The target is a ribonuclease P protein component from Bacteroidota: MRTTFKAYERLKREQHIDTLFRTGKAFSFSPVRFLYIVVPRADAADAPVMAGFSVPKKKFRKSVHRHRITRLLREAWRLHKHRIYTTLPPDKQIHLFIIYNSTEMPDYKTIEDAVVKGIDFLGMRDKE

The starting design is a 64-residue minibinder: MEKTFKGNFTITFKKDGDIVSVEIEDDDMEIEMDVPKSSFEEFLKWLISLLEKKGYKVKVKEKN

A model of the two together, with the target as the first chain:
């Protein structure tokens, strides 16, 4: 049996980040894409989720714009990350990458809505 | 004999008290994250191994 995924596979992996973290899982709430990998939590004092924030250079060539978007992503994460901390098993940790995936400059509300949806989705999907 | 890489990643880190600020960068992207100092060595080893398994050349720099 063969499955033809050529076009949508390229679109799903348009950035090097998909290639980098293909052993993980991916989902999106536009304009934000989420990649995550579940790993063992070696120390109970470690944070349940280690989050990284990314803005593709191809879509935003000016660093001032990328840093602004990164700050919006980081702030939304900081305010809402507690929502997932209570749902993860104590022996598991998530390496989460929160990626802005649009060519338009966002406002904070747009970023916040997407990040909250991503946090809630992640907390419901992977309890292992 | 030649060795071909898909690309290059640079990992730059700066220790700041109980956290380590980490930047992961190639031609197409940059990632910023804060890693607890207690987890940093294990995280860094994991990241380097992952990138090398995917065919990337990895350079690591400490920022003062």
């Amino acid at each position: 049996m063969r499955t033809t995924f050529k076009a949508y596979e390229r679109l799903k992996r348009e950035q090097h980040i998909d290639t980098l973290f293909r052993t993980g899982k991916a989902f999106s709430f536009s304009p934000v894409r989420f990649l995550y990998i579940v790993v063992p939590r070696a120390d109970a004092a470690d944070a349940p989720v280690m989050a990284g924030f990314s803005v593709p250079k191809k879509k935003f060539r000016k660093s001032v714009h990328r840093h602004r978007i990164t700050r919006l992503l980081r702030e939304a994460w900081r305010l809402h990350k507690h929502r997932i901390y209570t749902t993860l098993p104590p022996d598991k940790q998530i390496h989460l990458f929160i990626i802005y995936n649009s060519t338009e400059m966002p406002d904070y509300k747009t970023i916040e809505d997407a990040v909250v949806k991503g946090i809630d989705f992640l907390g419901m999907r992977d309890k292992e | 004999m030649e060795k071909t890489f898909k690309g290059n990643f640079t990992i730059t880190f700066k220790k700041d008290g109980d956290i380590v600020s980490v930047e992961i960068e190639d031609d197409d992207m940059e990632i910023e994250m804060d890693v607890p100092k207690s987890s940093f060595e294990e995280f860094l080893k994991w990241l380097i191994s992952l990138l090398e398994k995917k065919g990337y050349k990895v350079k690591v720099k400490e920022k003062n």

The binder's third strand pairs with the target strand around F53, while its first helix covers target L20, F21, M50 and H95. Acidic binder side chains meet the target's K57, K58, R66 and R74. All structures and outcomes here are computed predictions about the interface, not measurements.

What do I31V, M33A and K54E do to binding? They are predicted to reduce it sharply. In the starting design, strand residues I31 and M33 cover target F97 and M50 respectively, and helix residue K54 rests on target L20. The candidate has no reliable placement, so lost packing is only a plausible cause.

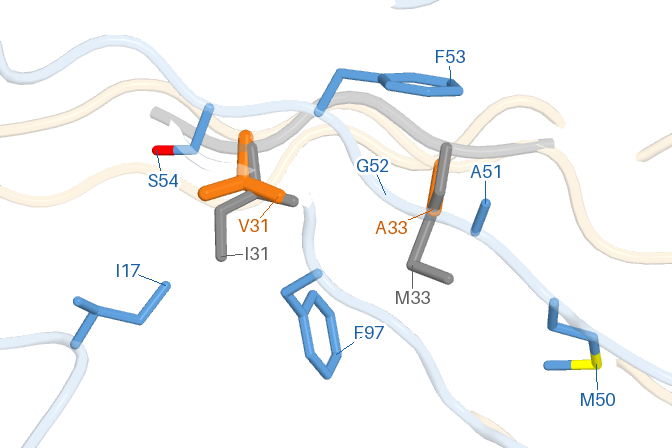
I31V and M33A near target M50, G52 and F97, overlaid on the earlier pose, with old side chains gray, new ones orange and target residues blue. Here and below, any dashes link polar atoms that lie close in one sampled model; the description keeps to bonds found in a majority of the models.

Would E25N, I31V and L47P change how the starting design binds? Yes, it is expected to bind far more weakly, and its position becomes uncertain. Asparagine lacks the charge that pairs E25, on the second strand, with target K57. L47 only grazes target F21, but proline could disrupt its helix.

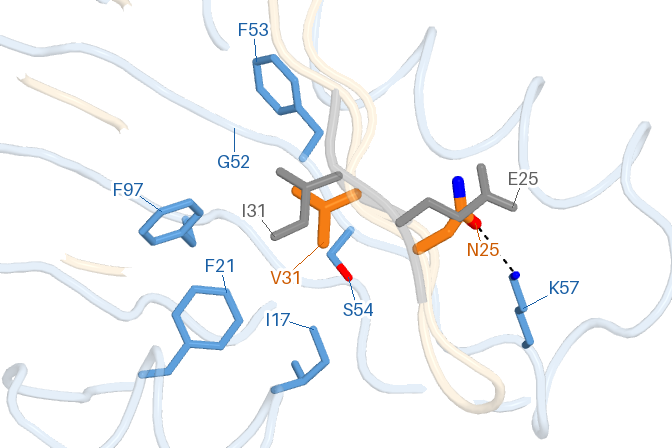
I31V and E25N with target F21, K57 and F97.

Do D26N, E32L and K37S favor binding or disfavor it? The prediction disfavors them. Loop residue D26 originally hydrogen-bonds to target H16, strand residue E32 forms a salt bridge with target R74, and helix residue K37 has no lasting contact. Without a dependable pose for the candidate, the cause stays open.

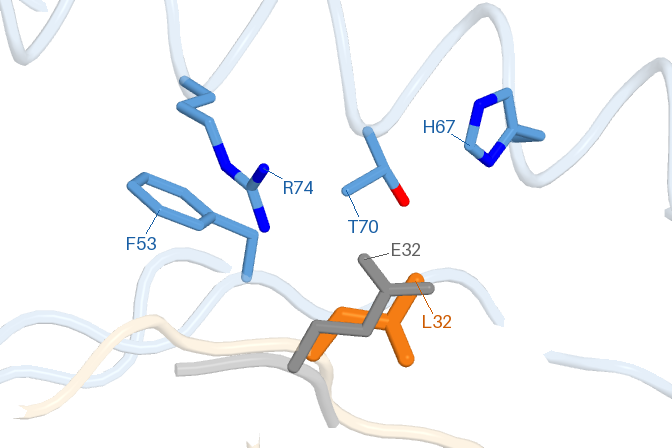
E32L beside target F53, T70 and R74.

Are I31T, S39Q and L50F beneficial, detrimental or neutral? Strongly beneficial, as modelled. T31 keeps isoleucine's packing on target G52 and F97, gives up I17 and F21, and adds a hydrogen bond to S54. Threonine's branched shape and hydroxyl plausibly suit this partly polar spot.

On the helix, Q39 trades serine's hydrogen bond to target D46 for one to Q93 and lies against D46 and M50. F50 reaches target I37, where leucine met F21. The credit can't be divided, and all three carry forward as the current lead.

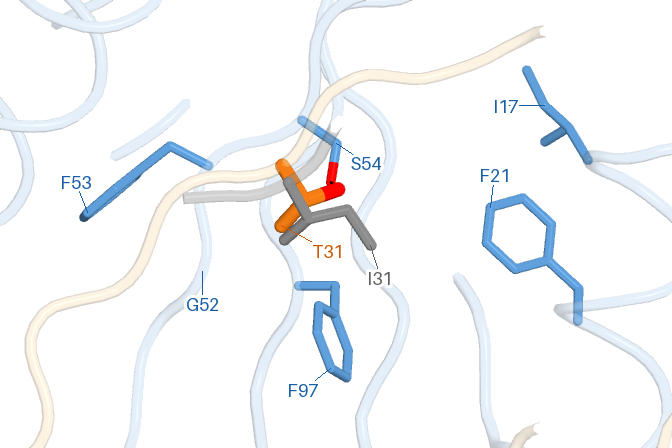
I31T among target G52, S54 and F97.

What follows from adding D26F, D28A and K54N? Much lower predicted binding. In the binder's loop, F26 loses the hydrogen bonds to target H16 and K57, while A28 keeps its backbone bond to K57 but cannot form the salt bridge with K58. N54 drops lysine's hydrogen bonds to target T19 and T23. These polar losses probably add up.

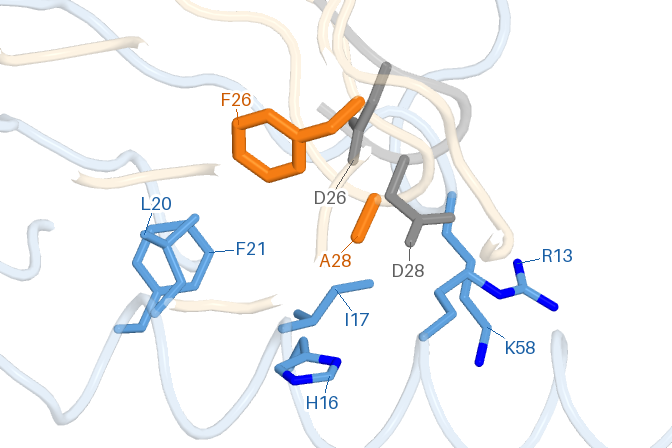
D28A and D26F near target H16, L20 and K58.

Would E32L, F43Y and K54N make the current lead bind differently? Yes, more strongly, by prediction. L32 gives up the salt bridge with target R74 but keeps its backbone bond to F53 and its packing on T70. Y43 covers target M50 and H95 as phenylalanine did, and N54 retains only the contact with target L20. The contacts don't explain the gain, but all three mutations join the current lead.

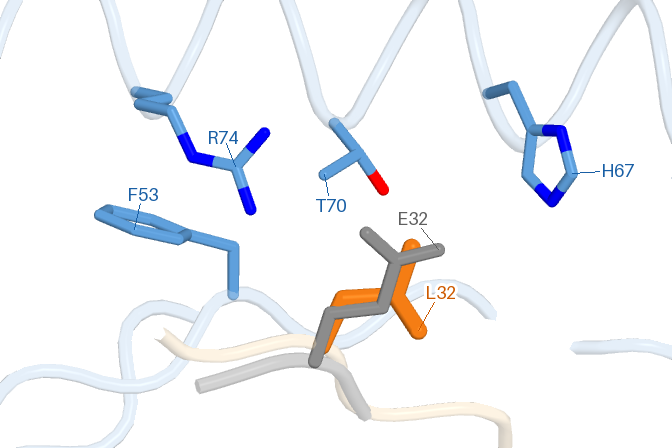
E32L with target F53, H67, T70 and R74.

Do F9Y, M29W and I48V help binding or hinder it? They hinder it greatly in the model. Y9, on the first strand, gains a hydrogen bond to target H16. W29, on the third, adds target I99 to methionine's contacts with S54, V55 and P56, while helix position 48 stays off the interface. However, the binder shifts, and its P36 and Q39 leave target M50, which may outweigh the gains.

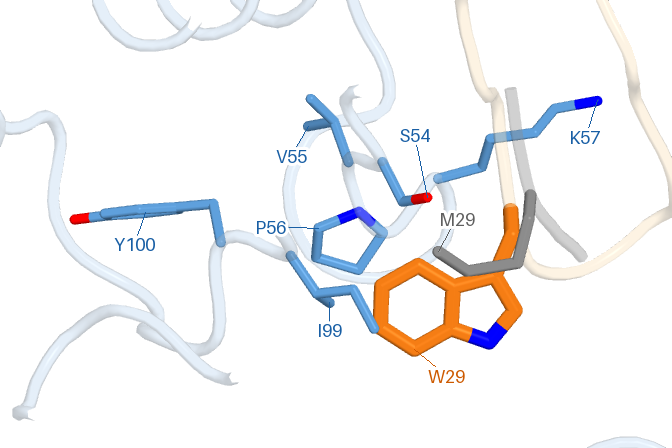
M29W beside target S54, P56 and I99.

Is the combination D27E, M29W and M33A beneficial, detrimental or neutral? About neutral for predicted binding, so the current lead stays. Loop residue E27 forms a salt bridge with target K58, where aspartate only brushed K57, and W29 adds target I17 and I99. A33 surrenders most of methionine's packing on target M50, A51 and G52, so gains and losses may cancel.

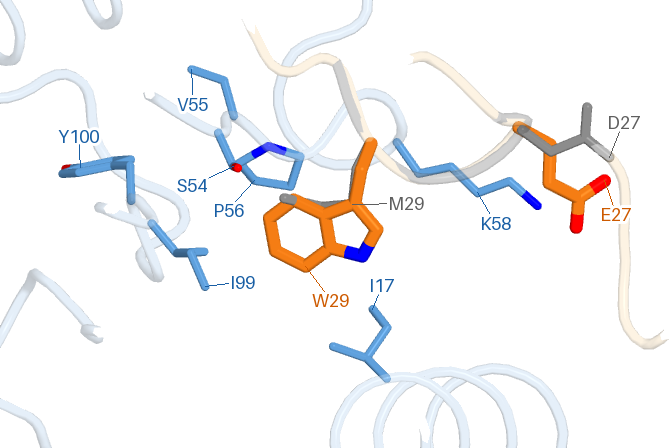
M29W and D27E with target I17, K58 and I99.

How do E2G, E30D and E42D affect binding? Computed binding falls steeply. Strand residue D30 keeps glutamate's contacts with target V55, K57 and R66, even adding a salt bridge to K57. Helix residue D42 withdraws from the like-charged target D46, and loop position 2 has no stable contact either way. These changes look harmless, so the cost may lie in packing lost elsewhere, on target T70, M50 and F97.

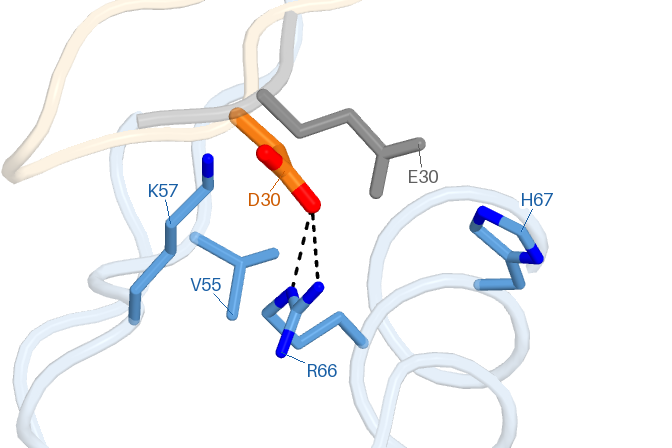
E30D near target V55, K57 and R66.

Would D27E, Y43Q and W46K alter binding? Yes, it is predicted to be far weaker. The helix's Y43 and W46 together cover target I37, M50, H95 and F97. Their flexible, polar replacements end up near the target's N-terminus as the binder moves, suggesting that the rings help seat it. Position 27 still only skims target K57.

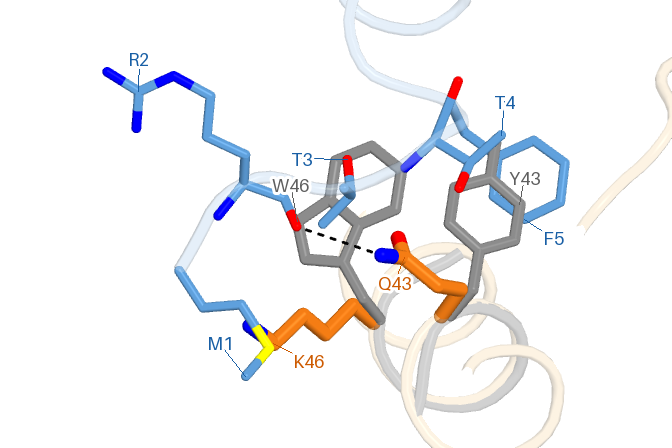
Y43Q and W46K near target T3, T4 and F5, with the old binder overlaid on the new pose.

Do E30D, F50Y and N54L work for binding or against it? Heavily against it, in the prediction. F50 sits on target F21 and I37, and N54 on L20, but neither replacement holds a contact in the shifted complex. Tyrosine's hydroxyl may fit that nonpolar patch poorly. The shorter D30 keeps its bonds to target V55 and R66 but leaves K57.

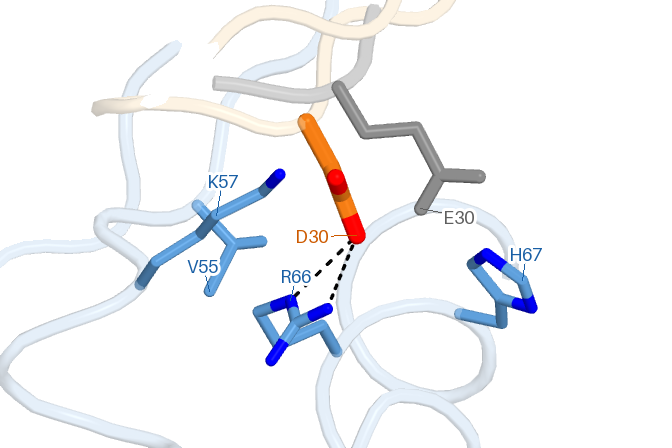
E30D with target V55, K57, R66 and H67.

Which describes D28A, L32D and W46Q: beneficial, detrimental or neutral? Highly detrimental, as computed. D32 gains a salt bridge with target R74, while A28 loses one with K58. Q46 abandons tryptophan's patch for target E14, H16 and I17, and the displaced binder's T31 lifts off target G52 and F97. A new charge pair apparently cannot cover these losses.

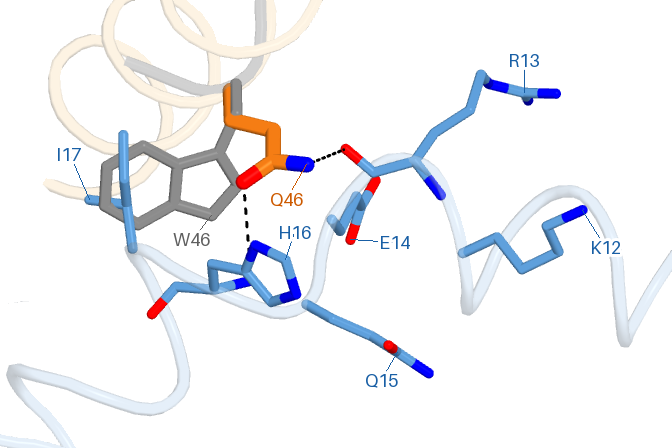
W46Q near target E14, H16 and I17, with the old binder superimposed on the new pose.

What is the consequence of L32W, M33K and L47A? Greatly reduced predicted binding, with no trustworthy pose. Tryptophan adds bulk where L32 meets target T70, and lysine brings charge where M33 lies on target M50 and A51. L47 hardly reaches target F97, so alanine might instead affect the binder's own core.

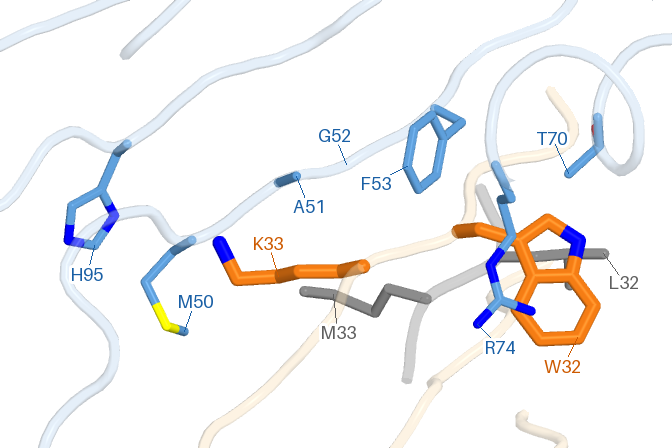
M33K and L32W among target M50, A51, T70 and R74.

Would M29W, Q39E and E42F make a difference? Yes, much weaker binding is expected. W29 again reaches target I99, and F42 finds no partner. E39 loses glutamine's hydrogen bonds to target Q93 and the A47 backbone, and puts a negative charge beside D46, as E42 did before. Losing those bonds may contribute to a shift that takes binder Y43 off target H95.

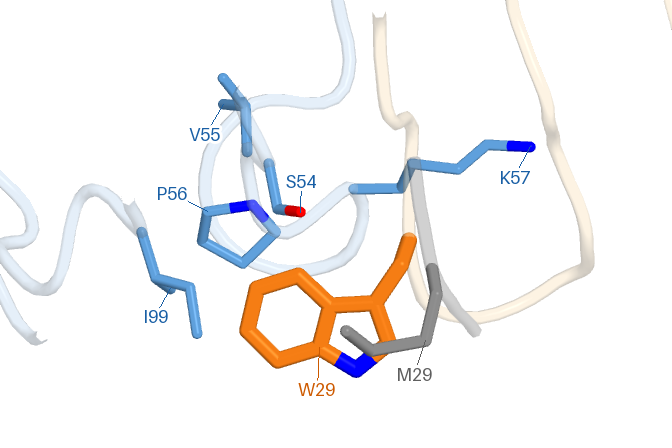
M29W beside target V55, P56 and I99, with the old binder placed on the new pose.

Do K6Y, D26Y and Q39R favor binding or disfavor it? They strongly disfavor it in the model. R39 forms a salt bridge with target D46 but gives up glutamine's contacts with A47, M50 and Q93. Neither loop tyrosine engages the target, whereas K6 grazed H16 and D26 bonded to K57. Matching the charge of D46 seems insufficient here.

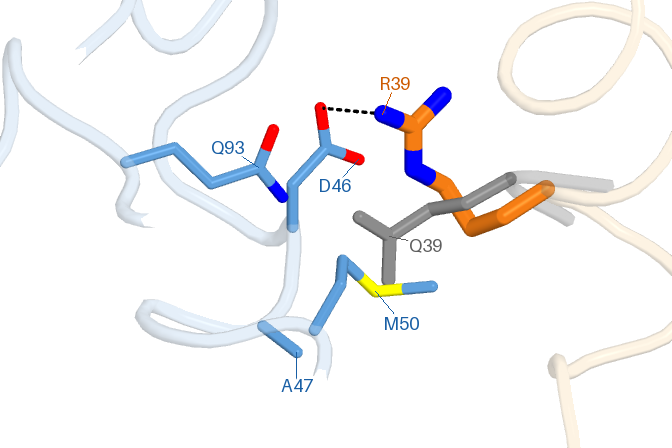
Q39R with target D46, A47, M50 and Q93.

Are L32N, E42A and W46M helpful, harmful or neutral? Very harmful to predicted binding. N32 keeps its backbone bond to target F53 but leaves T70, and M46 holds none of tryptophan's contacts. Binder M33, P36 and Q39 also come off target M50. The lost packing probably outweighs any relief from removing E42's charge near target D46.

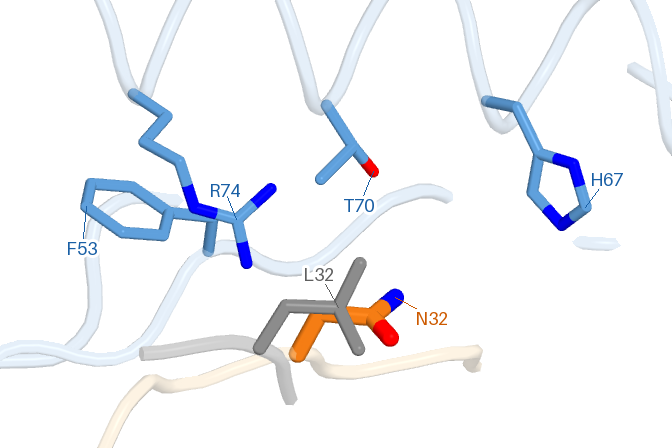
L32N beside target F53, T70 and R74.

The best design overall carries I31T, E32L, S39Q, F43Y, L50F and K54N, has a confidently modelled interface, and is predicted to bind far better than the start: MEKTFKGNFTITFKKDGDIVSVEIEDDDMETLMDVPKSQFEEYLKWLISFLEKNGYKVKVKEKN

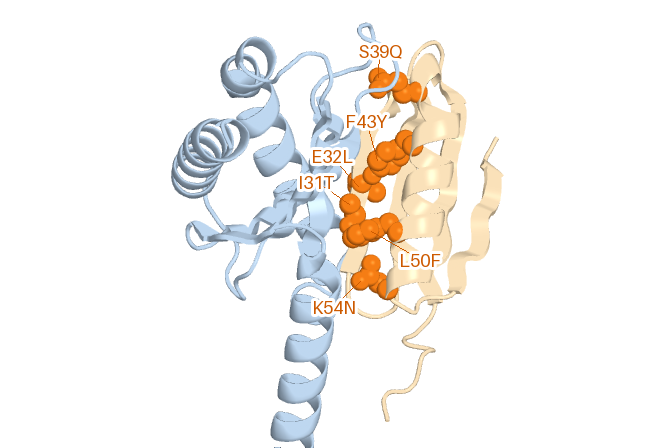
The final complex, with the target pale blue, the binder pale orange and side chains that differ from the start as orange spheres.

For this target, the predictions favor a binder strand that pairs its backbone with target F53 and V55. Along it, they favor threonine at 31 to bond with target S54, leucine at 32 against T70, and acidic D28 and E30 facing K58 and R66. Binder M29 and M33 supply packing, although a candidate with a larger residue at 29 and a smaller one at 33 fares about as well.

On the helix, they favor aromatic Y43, W46 and F50 over the target's F21, I37, M50, H95 and F97, plus a neutral glutamine at 39 to bond with target A47 and Q93. Because the mutations come in groups, these individual preferences are inferences. The predictions argue against replacing W46, putting a charge at 39, shortening E30, or stripping the loop of D26 or D28. They also suggest that an extra salt bridge is a poor trade for the packing that seats the strand and helix.